Side-chain changes in a nanobody designed against POP5

The target was POP5, a protein subunit of ribonuclease P/MRP, from Chytridiomycetes, with this sequence: MVRFKNRFLLFHIHYEGTPNCAPPPIDTTLHGGHISSVLKESILLNFGDFGAGIAATSTGVKYFSPYTSTGIIRCSRDHYQMVWAALTFVTTLRGRNVLFRVVHVGGTIKGVQQEAMELDKKLLNELETTGVITASQTDLLLEKARTEIEAVDASGKGGQKSLHLPM

The binder was a nanobody, and the starting design had this sequence: QVQLQESGGGLVQAGGSLRLSCAASGFTYDKYVDGWYRQAPGKEREFVAWIDSDGYKRYADSVKGRFTISRDNAKNTVYLQMNSLKPEDTAVYYCARIVFDPGYASVYWGQGTQVTVSS

Modelled complex:
């Protein structure tokens, strides 16, 4: 059996509401760099300098969508549980209460791309059904998601930026 | 009902040793990692040691070489052997378990055990 050197974590961010502060459901200024920063901070706080060194060399955010609050993290096979635990320890993102849920862990980029597309389809359809976005916005965002997920580097040898531009 | 219960804390002179235990009960899923953390008064919680599901161990730099984490799966118990204790090791020590359910991870904390190291 082939042993993959990488793990890909597909995550979904759940926001907790507050009685007096209901931020917009979609914050288009949120990007992968913010996710990378909060993850690195959590690894340092919860696993010390050893964990931070591993994160700097082997962990990267490969995809993030502010519209669905989903993303893909590449990390090493040997340390993915540390990365997953570090995401679980994150309770605040840019001043909002959050819960990171890892919904899929895989050894191949192709598998996680399929799972990410299915998740984003589901979430965009839910946004349309609840009136947050229109049907034409759903179609546009589905095409944007497909294009950006397909562009994620499958090599696993280095990080590449995945950019989400506002409509 | 899941529970983590620490024991083994106490007062010890500098240079001495203590062994902390964390007994886990009520957990039904067997994919998890365990850690020890500590918190001194007025300070943030600090990472001490971690053991993953494969038995890989890691330690904070401040305790490396002096502390050893281990796990007895048959007793569902995690240990922290603390040798060459220093006054700066004085803190409440907490065990934590992160359970990896399919699609979700949950963090569980014990209530803590006091370790006091006198000079």
């Amino acid at each position: 059996m082939v042993r993959f050197k990488n793990r890909f974590l597909l995550f979904h961010i759940h926001y907790e509401g507050t009685p007096n502060c209901a931020p917009p459901p979609i914050d288009t200024t949120l990007h992968g760099g913010h996710i990378s920063s909060v993850l690195k901070e959590s690894i340092l706080l919860n696993f010390g300098d050893f964990g931070a060194g591993i994160a700097a060399t082997s962990t990267g955010v490969k995809y993030f969508s502010p519209y669905t609050s989903t993303g893909i993290i590449r990390c090493s096979r040997d340390h993915y549980q540390m990365v997953w635990a570090a995401l679980t320890f994150v309770t605040t993102l840019r001043g909002r209460n959050v819960l990171f849920r890892v919904v899929h862990v895989g050894g191949t980029i192709k598998g996680v791309q399929q799972e990410a597309m299915e998740l984003d389809k589901k979430l965009l359809n839910e946004l349309e059904t609840t009136g947050v976005i229109t049907a034409s916005q759903t179609d546009l965002l589905l095409e944007k998601a497909r294009t950006e997920i397909e562009a994620v580097d499958a090599s696993g040898k280095g990080g590449q930026k995945s950019l989400h531009l506002p409509m | 009902q899941v529970q983590l219960q620490e024991s083994g804390g106490g007062l010890v002179q500098a240079g001495g040793s203590l062994r902390l235990s964390c007994a886990a009960s009520g957990f039904t899923y067997d994919k998890y990692v365990d850690g020890w953390y500590r918190q001194a008064p007025g300070k943030e919680r600090e990472f001490v040691a971690w053991i993953d599901s494969d038995g890989y161990k890691r330690y904070a730099d401040s305790v490396k070489g002096r502390f050893t984490i281990s796990r007895d799966n048959a007793k569902n118990t995690v240990y922290l052997q603390m040798n060459s204790l220093k006054p700066e090791d004085t803190a409440v020590y907490y065990c934590a378990r992160i359970v990896f359910d399919p699609g979700y991870a949950s963090v569980y904390w014990g209530q803590g055990t006091q370790v006091t190291v006198s000079s």

The site on POP5 was mostly helical. One stretch supplied Gln81, Met82, Trp84, Ala85, Thr88 and Phe89, and another supplied Asn46, Phe47 and Phe50. Bordering them were a loop carrying Asp78 and His79 and a strand running through Arg101, Val102 and Val103. The nanobody met this surface with its three binding loops, CDR1 to CDR3, and part of its framework. Residues are numbered sequentially along each chain, not by an antibody scheme.

All structures and effects on binding described here were computed, and none is an experimental result. Each trial made one change to the reference, meaning the best design so far, and was compared with it.

The first trial changed the binder's aspartate 52 to threonine, in CDR2, and was predicted to diminish binding. Asp52 had only grazed the target's Asp78 and Gln81. The variant could not be placed on POP5 with confidence, so there were no reliable new contacts to explain the loss.

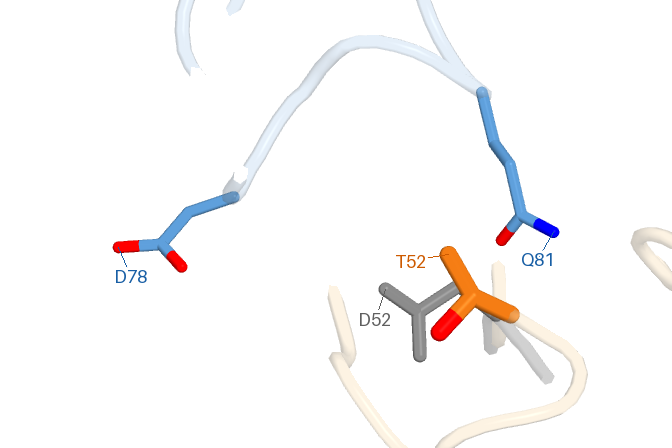
Aspartate 52 to threonine, with the old side chain in gray, the new one in orange, and the target's Asp78 and Gln81 in blue. Each close-up shows one of several predicted models, with close polar atoms joined by dashes; a bond that most other predictions lack is treated as absent in the text.

Changing valine 107 to histidine, in the binder's CDR3, was expected to reduce affinity. Val107 had rested against the target's Phe89. Histidine kept that contact and also reached the target's Thr88, forming a hydrogen bond with it. The added contact may not have repaid the cost of fitting a larger, polar ring against a mostly hydrophobic patch.

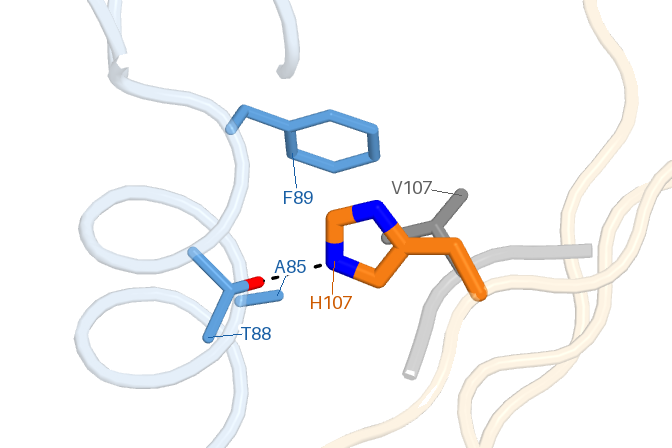
Valine 107 to histidine, beside the target's Ala85, Thr88 and Phe89.

In the same loop, alanine 105 to valine made the nanobody less likely to bind, by the model. Both side chains lay against the target's Trp84 and Thr88. Elsewhere, the binder's Trp50 gained contact with the target's Met82, while the binder's Ile98 lost the target's Phe89. The branched valine may have been bulky enough to shift how CDR3 sat on the helix.

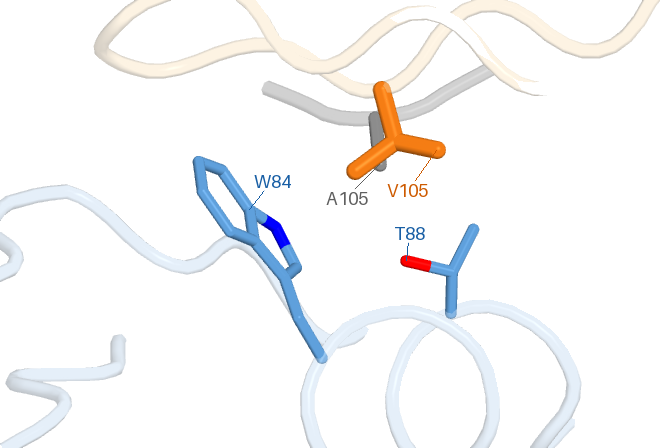
Alanine 105 to valine, with the target's Trp84 and Thr88.

Alanine 105 to serine was predicted to boost binding by a large margin, and this variant became the reference. Where alanine had simply touched the target's Trp84 and Thr88, serine made a hydrogen bond to Thr88. New packing appeared around it too, with the binder's Trp50, Ile98 and Phe100 meeting the target's Met82, Thr88 and Ala85, respectively. Serine adds a hydroxyl with very little bulk, which probably let it pair with the threonine while its neighbors settled close to the helix.

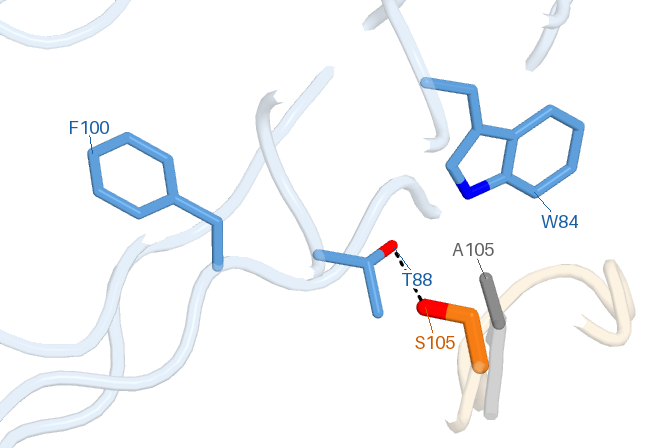
Alanine 105 to serine, with the target's Trp84, Thr88 and Phe100.

With Ser105 in place, the next trial changed tyrosine 56 to leucine in CDR2, and predicted binding stayed about the same. Each side chain only brushed the target's Asp78, so the aromatic ring and its hydroxyl seemed to contribute little in this design. The reference kept its tyrosine.

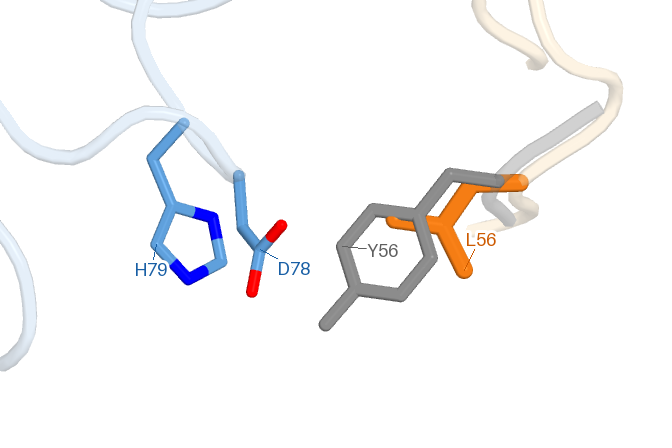
Tyrosine 56 to leucine, near the target's Asp78 and His79.

Tyrosine 56 to arginine was expected to leave affinity essentially unchanged, and it was not carried forward. Arginine turned the faint contact with the target's Asp78 into close packing and a salt bridge. The binder's Pro102 also gained the target's Val103, while its Ile98 lost the target's Thr88. These shifts may have cancelled out, and a salt bridge at the rim of an interface often earns little because water already serves both charges well.

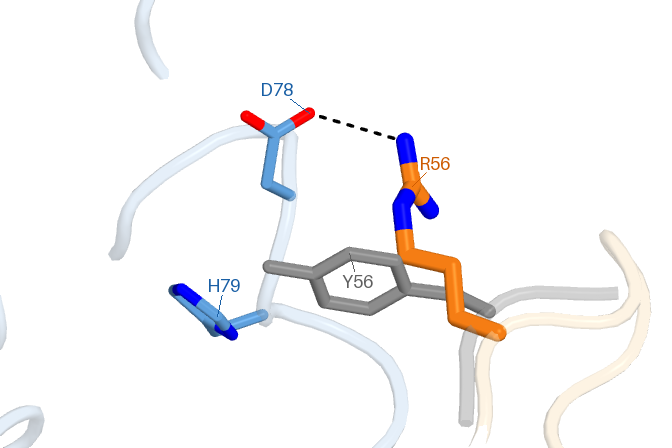
Tyrosine 56 to arginine, near the target's Asp78 and His79.

Back in CDR3, serine 105 to histidine was predicted to diminish binding. The serine's hydrogen bond to the target's Thr88 disappeared. Histidine instead bonded to the target's Trp84 and the backbone of Val102, and pressed against Trp84, Thr88 and Arg101. That wider reach apparently mattered less than having a small polar group seated beside Thr88.

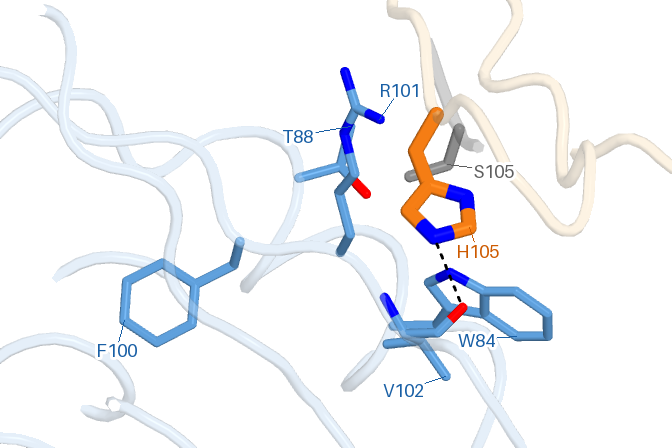
Serine 105 to histidine, among the target's Trp84, Thr88, Phe100, Arg101 and Val102.

Changing the binder's phenylalanine 100 to tyrosine, also in CDR3, gave a design the model rated less likely to bind. Phenylalanine had lain across the target's Gln81, Trp84 and Ala85, and tyrosine kept only Gln81 and Trp84. The binder's Ile98 also lost the target's Thr88, although its Trp50 gained the target's Ala85 and its Arg58 bonded to the backbone of the target's Asp78. The extra hydroxyl may have made the ring too long or too polar to sit snugly on the helix.

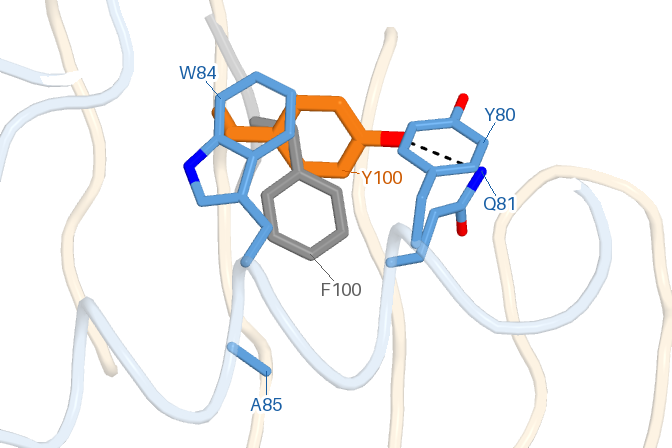
Phenylalanine 100 to tyrosine, with the target's Tyr80, Gln81, Trp84 and Ala85.

Arginine 58 to glycine, in CDR2, was expected to enhance affinity, and it joined Ser105 in the reference. Arg58 had leaned on the target's Phe50, which glycine hardly reached. With the long side chain gone, however, the binder's Trp50 packed against Phe50, and its Asp54 formed a hydrogen bond to the target's Gln81. Removing a side chain seems to have made room for a better partner, the broad aromatic ring of tryptophan.

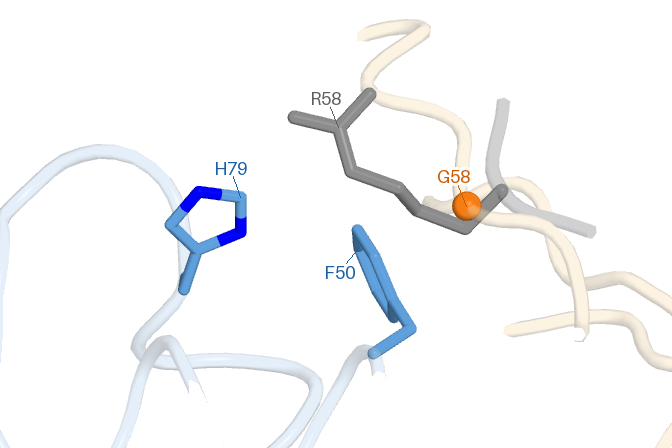
Arginine 58 to glycine, with the target's Phe50 and His79.

The change of glycine 103 to phenylalanine, in CDR3, had no clear effect on predicted binding, so glycine stayed. Either residue used its backbone to make a hydrogen bond with the target's Arg101. The neighboring binder residue Tyr104 gained contact with the target's Leu99, but the new ring found no partner of its own.

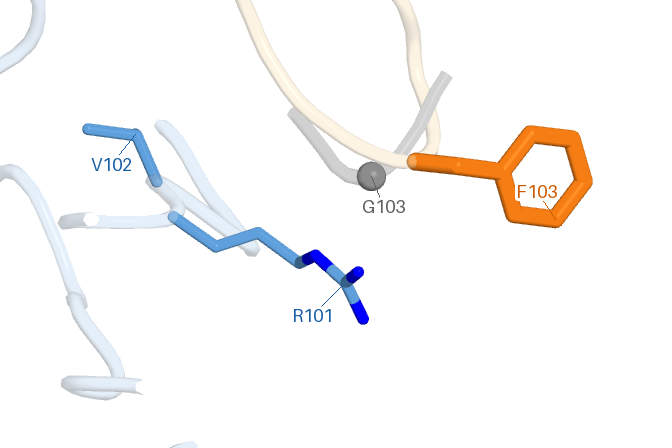
Glycine 103 to phenylalanine, beside the target's Arg101 and Val102.

Further along CDR3, valine 107 to tyrosine was predicted to diminish binding. In this reference, valine touched both Thr88 and Phe89 on the target, whereas tyrosine held only Phe89. The hydrogen bond from the binder's Asp54 to the target's Gln81 was lost as well. Together with the histidine result, this suggested that the patch suited a compact hydrophobic side chain better than a ring bearing polar atoms.

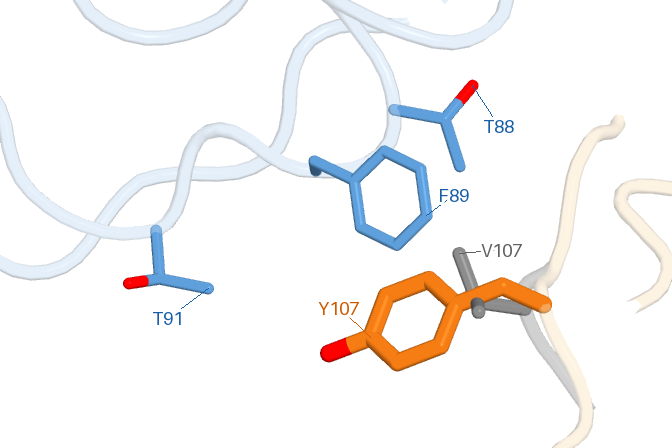
Valine 107 to tyrosine, with the target's Thr88, Phe89 and Thr91.

In CDR1, valine 33 to tyrosine was expected to reduce affinity. Val33 had sat against the target's Gln81. Tyrosine gave that up and extended to the target's Phe47, Ala85 and Phe89. The binder's Trp50 and Ile98 already worked that surface, so the large ring may have crowded an occupied area while leaving Gln81 less well covered.

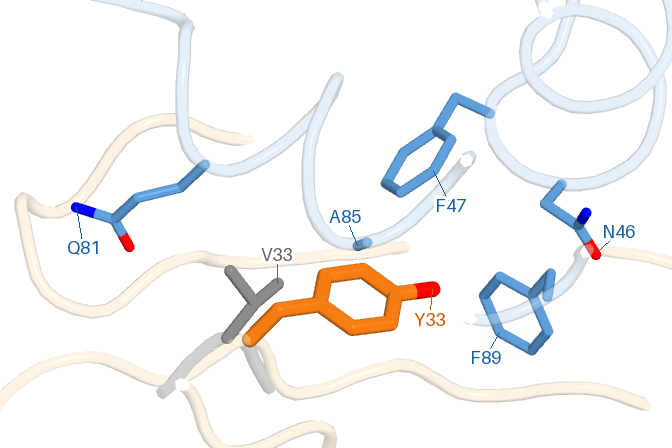
Valine 33 to tyrosine, among the target's Asn46, Phe47, Gln81, Ala85 and Phe89.

With glycine 58 changed to serine in CDR2, the nanobody was less likely to bind, by the model. Serine made closer contact with the target's Phe50 than glycine had, but the binder's Trp50 lost Phe50 and touched the target's Gln81 instead. The binder's Tyr56 also lost the packing and hydrogen bond that it had by then formed with the target's Asp78. Trp50 had missed Phe50 with either arginine or serine at position 58, which implied that even a small side chain there got in its way.

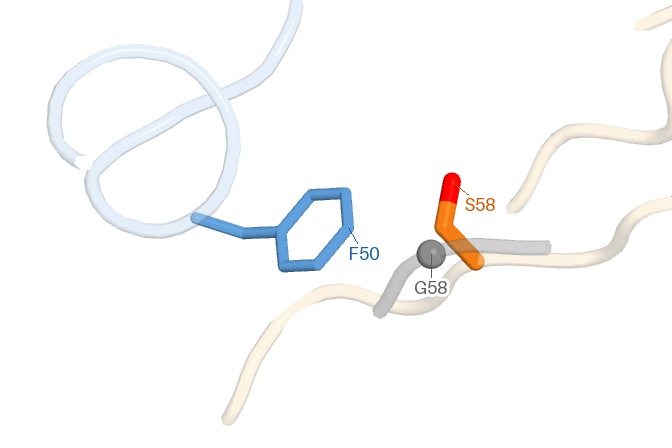
Glycine 58 to serine, next to the target's Phe50.

Serine 105 to leucine, in CDR3, was predicted to diminish binding sharply. In the reference, Ser105 nestled against the target's Thr88 and made hydrogen bonds to it and to Trp84. No trustworthy bound arrangement emerged for the variant, so its contacts were unknown. Leucine's side chain is larger and cannot form hydrogen bonds, and the outcome fitted the picture from valine and histidine of a position with little room to spare.

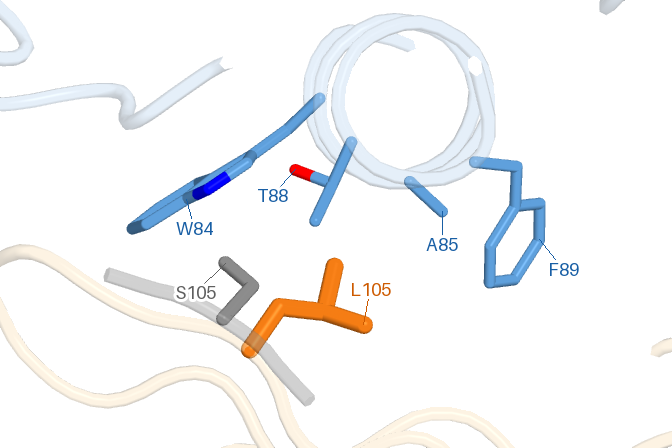
Serine 105 to leucine, with the target's Trp84, Ala85, Thr88 and Phe89.

Changing the binder's phenylalanine 100 to leucine was expected to enhance affinity, and the reference took it on alongside Ser105 and Gly58. Going into this trial, phenylalanine touched the target's Gln81 and Trp84 but no longer Ala85. Leucine kept those contacts and recovered Ala85. A smaller, branched hydrophobic side chain probably followed the helix surface better than a flat ring, a reading that also fitted tyrosine's failure to reach Ala85.

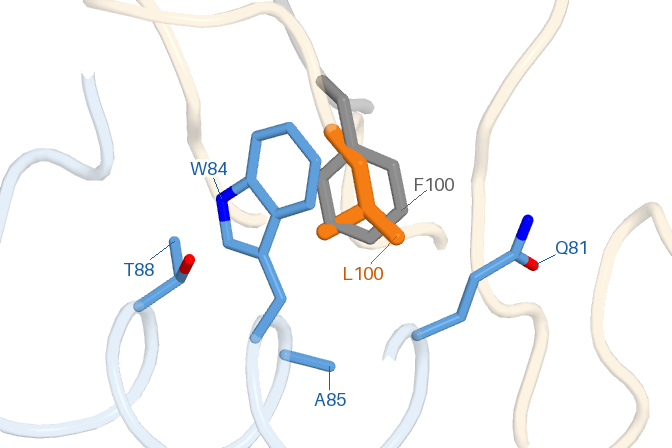
Phenylalanine 100 to leucine, with the target's Gln81, Trp84, Ala85 and Thr88.

Aspartate 52 to serine, in CDR2, left the design about as likely to bind, by the model, and aspartate was retained. Both residues lay against the target's Gln81, so the negative charge seemed dispensable. Threonine's earlier loss might have reflected its branched shape, though that trial was made on a different reference.

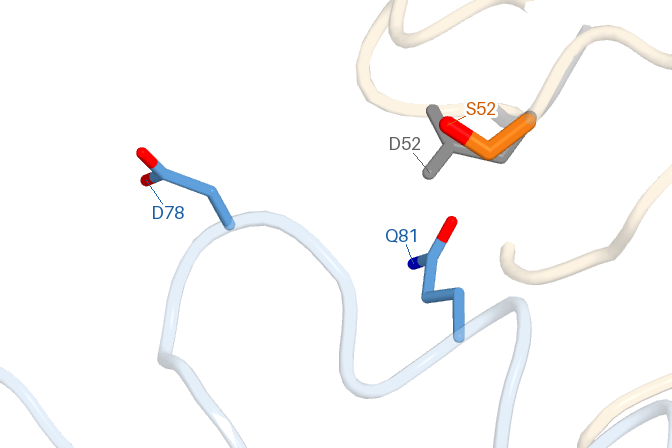
Aspartate 52 to serine, near the target's Asp78 and Gln81.

In CDR3, glycine 103 to leucine made little difference to expected affinity and was not adopted. The glycine's backbone had formed a hydrogen bond with the backbone of the target's Val102. Leucine lost this and only skimmed the target's Arg101, but the backbone of the binder's Pro102 picked up a bond to Arg101. The loop appeared to exchange one hold on the strand for another of similar worth.

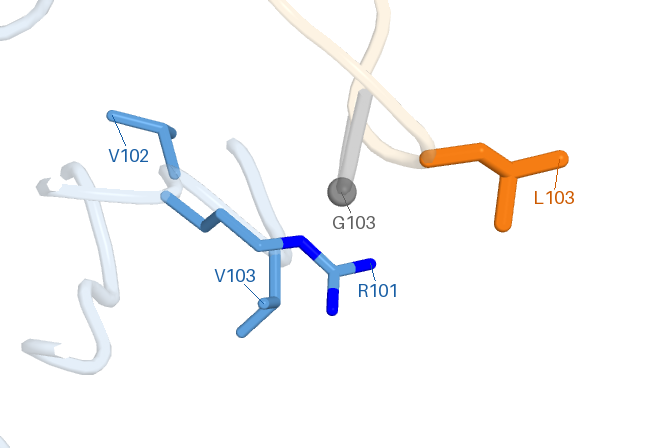
Glycine 103 to leucine, beside the target's Arg101, Val102 and Val103.

Serine 53 to threonine, in CDR2, was predicted neither to boost nor to diminish binding appreciably, and serine remained. Both residues formed hydrogen bonds to the target's Gln81 through backbone and side chain. Threonine preserved the hydroxyl, and its extra methyl group added no contact.

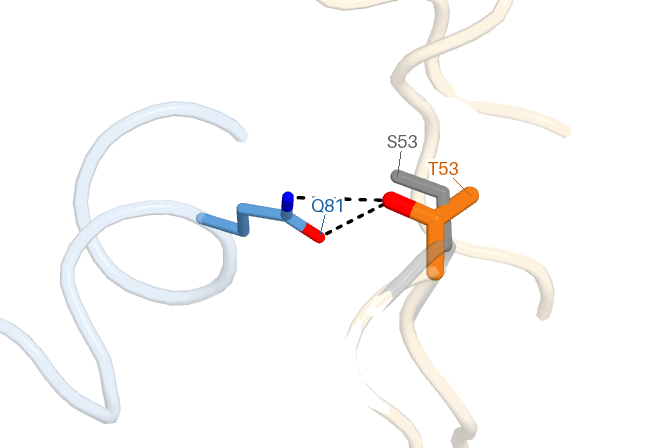
Serine 53 to threonine, with the target's Gln81.

The best design of the series combined alanine 105 to serine, arginine 58 to glycine and phenylalanine 100 to leucine. By the model, it was far more likely to bind than the starting design, and its interface was predicted with confidence. Its sequence was: QVQLQESGGGLVQAGGSLRLSCAASGFTYDKYVDGWYRQAPGKEREFVAWIDSDGYKGYADSVKGRFTISRDNAKNTVYLQMNSLKPEDTAVYYCARIVLDPGYSSVYWGQGTQVTVSS

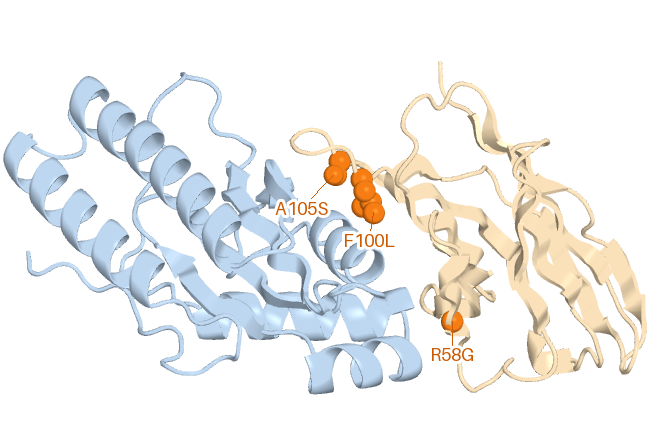
The whole final complex, with POP5 in pale blue, the nanobody in pale orange, and the changes at positions 58, 100 and 105 as orange spheres.

Overall, the predictions favored a binder that covered the POP5 helix from Gln81 to Phe89 with compact side chains. The largest effects came at binder position 105, where serine offered a small hydrogen-bonding group to the target's Trp84 and Thr88. Around it, the binder's Val33, Ile98, Leu100 and Val107 formed an aliphatic surface against the helix. In CDR2, the model preferred glycine at 58, apparently because it let Trp50 reach the target's Phe50 as well as Phe47 and Met82. The binder's Ser53 and Asp54 gave polar partners to the target's Gln81, and its framework residues Tyr37 and Phe47 covered the area around the target's Asn46.

Binder positions 53, 56 and 103 tolerated the replacements tried without a predicted gain, even when a salt bridge formed, and position 52 accepted serine. The predictions argued against tyrosine at 33, 100 or 107, histidine at 107, threonine at 52, a side chain at 58, and anything bulkier than serine at 105. On this face of POP5, they favored a close fit from small and medium side chains, with room left for Trp50, over larger residues that reached more of the target.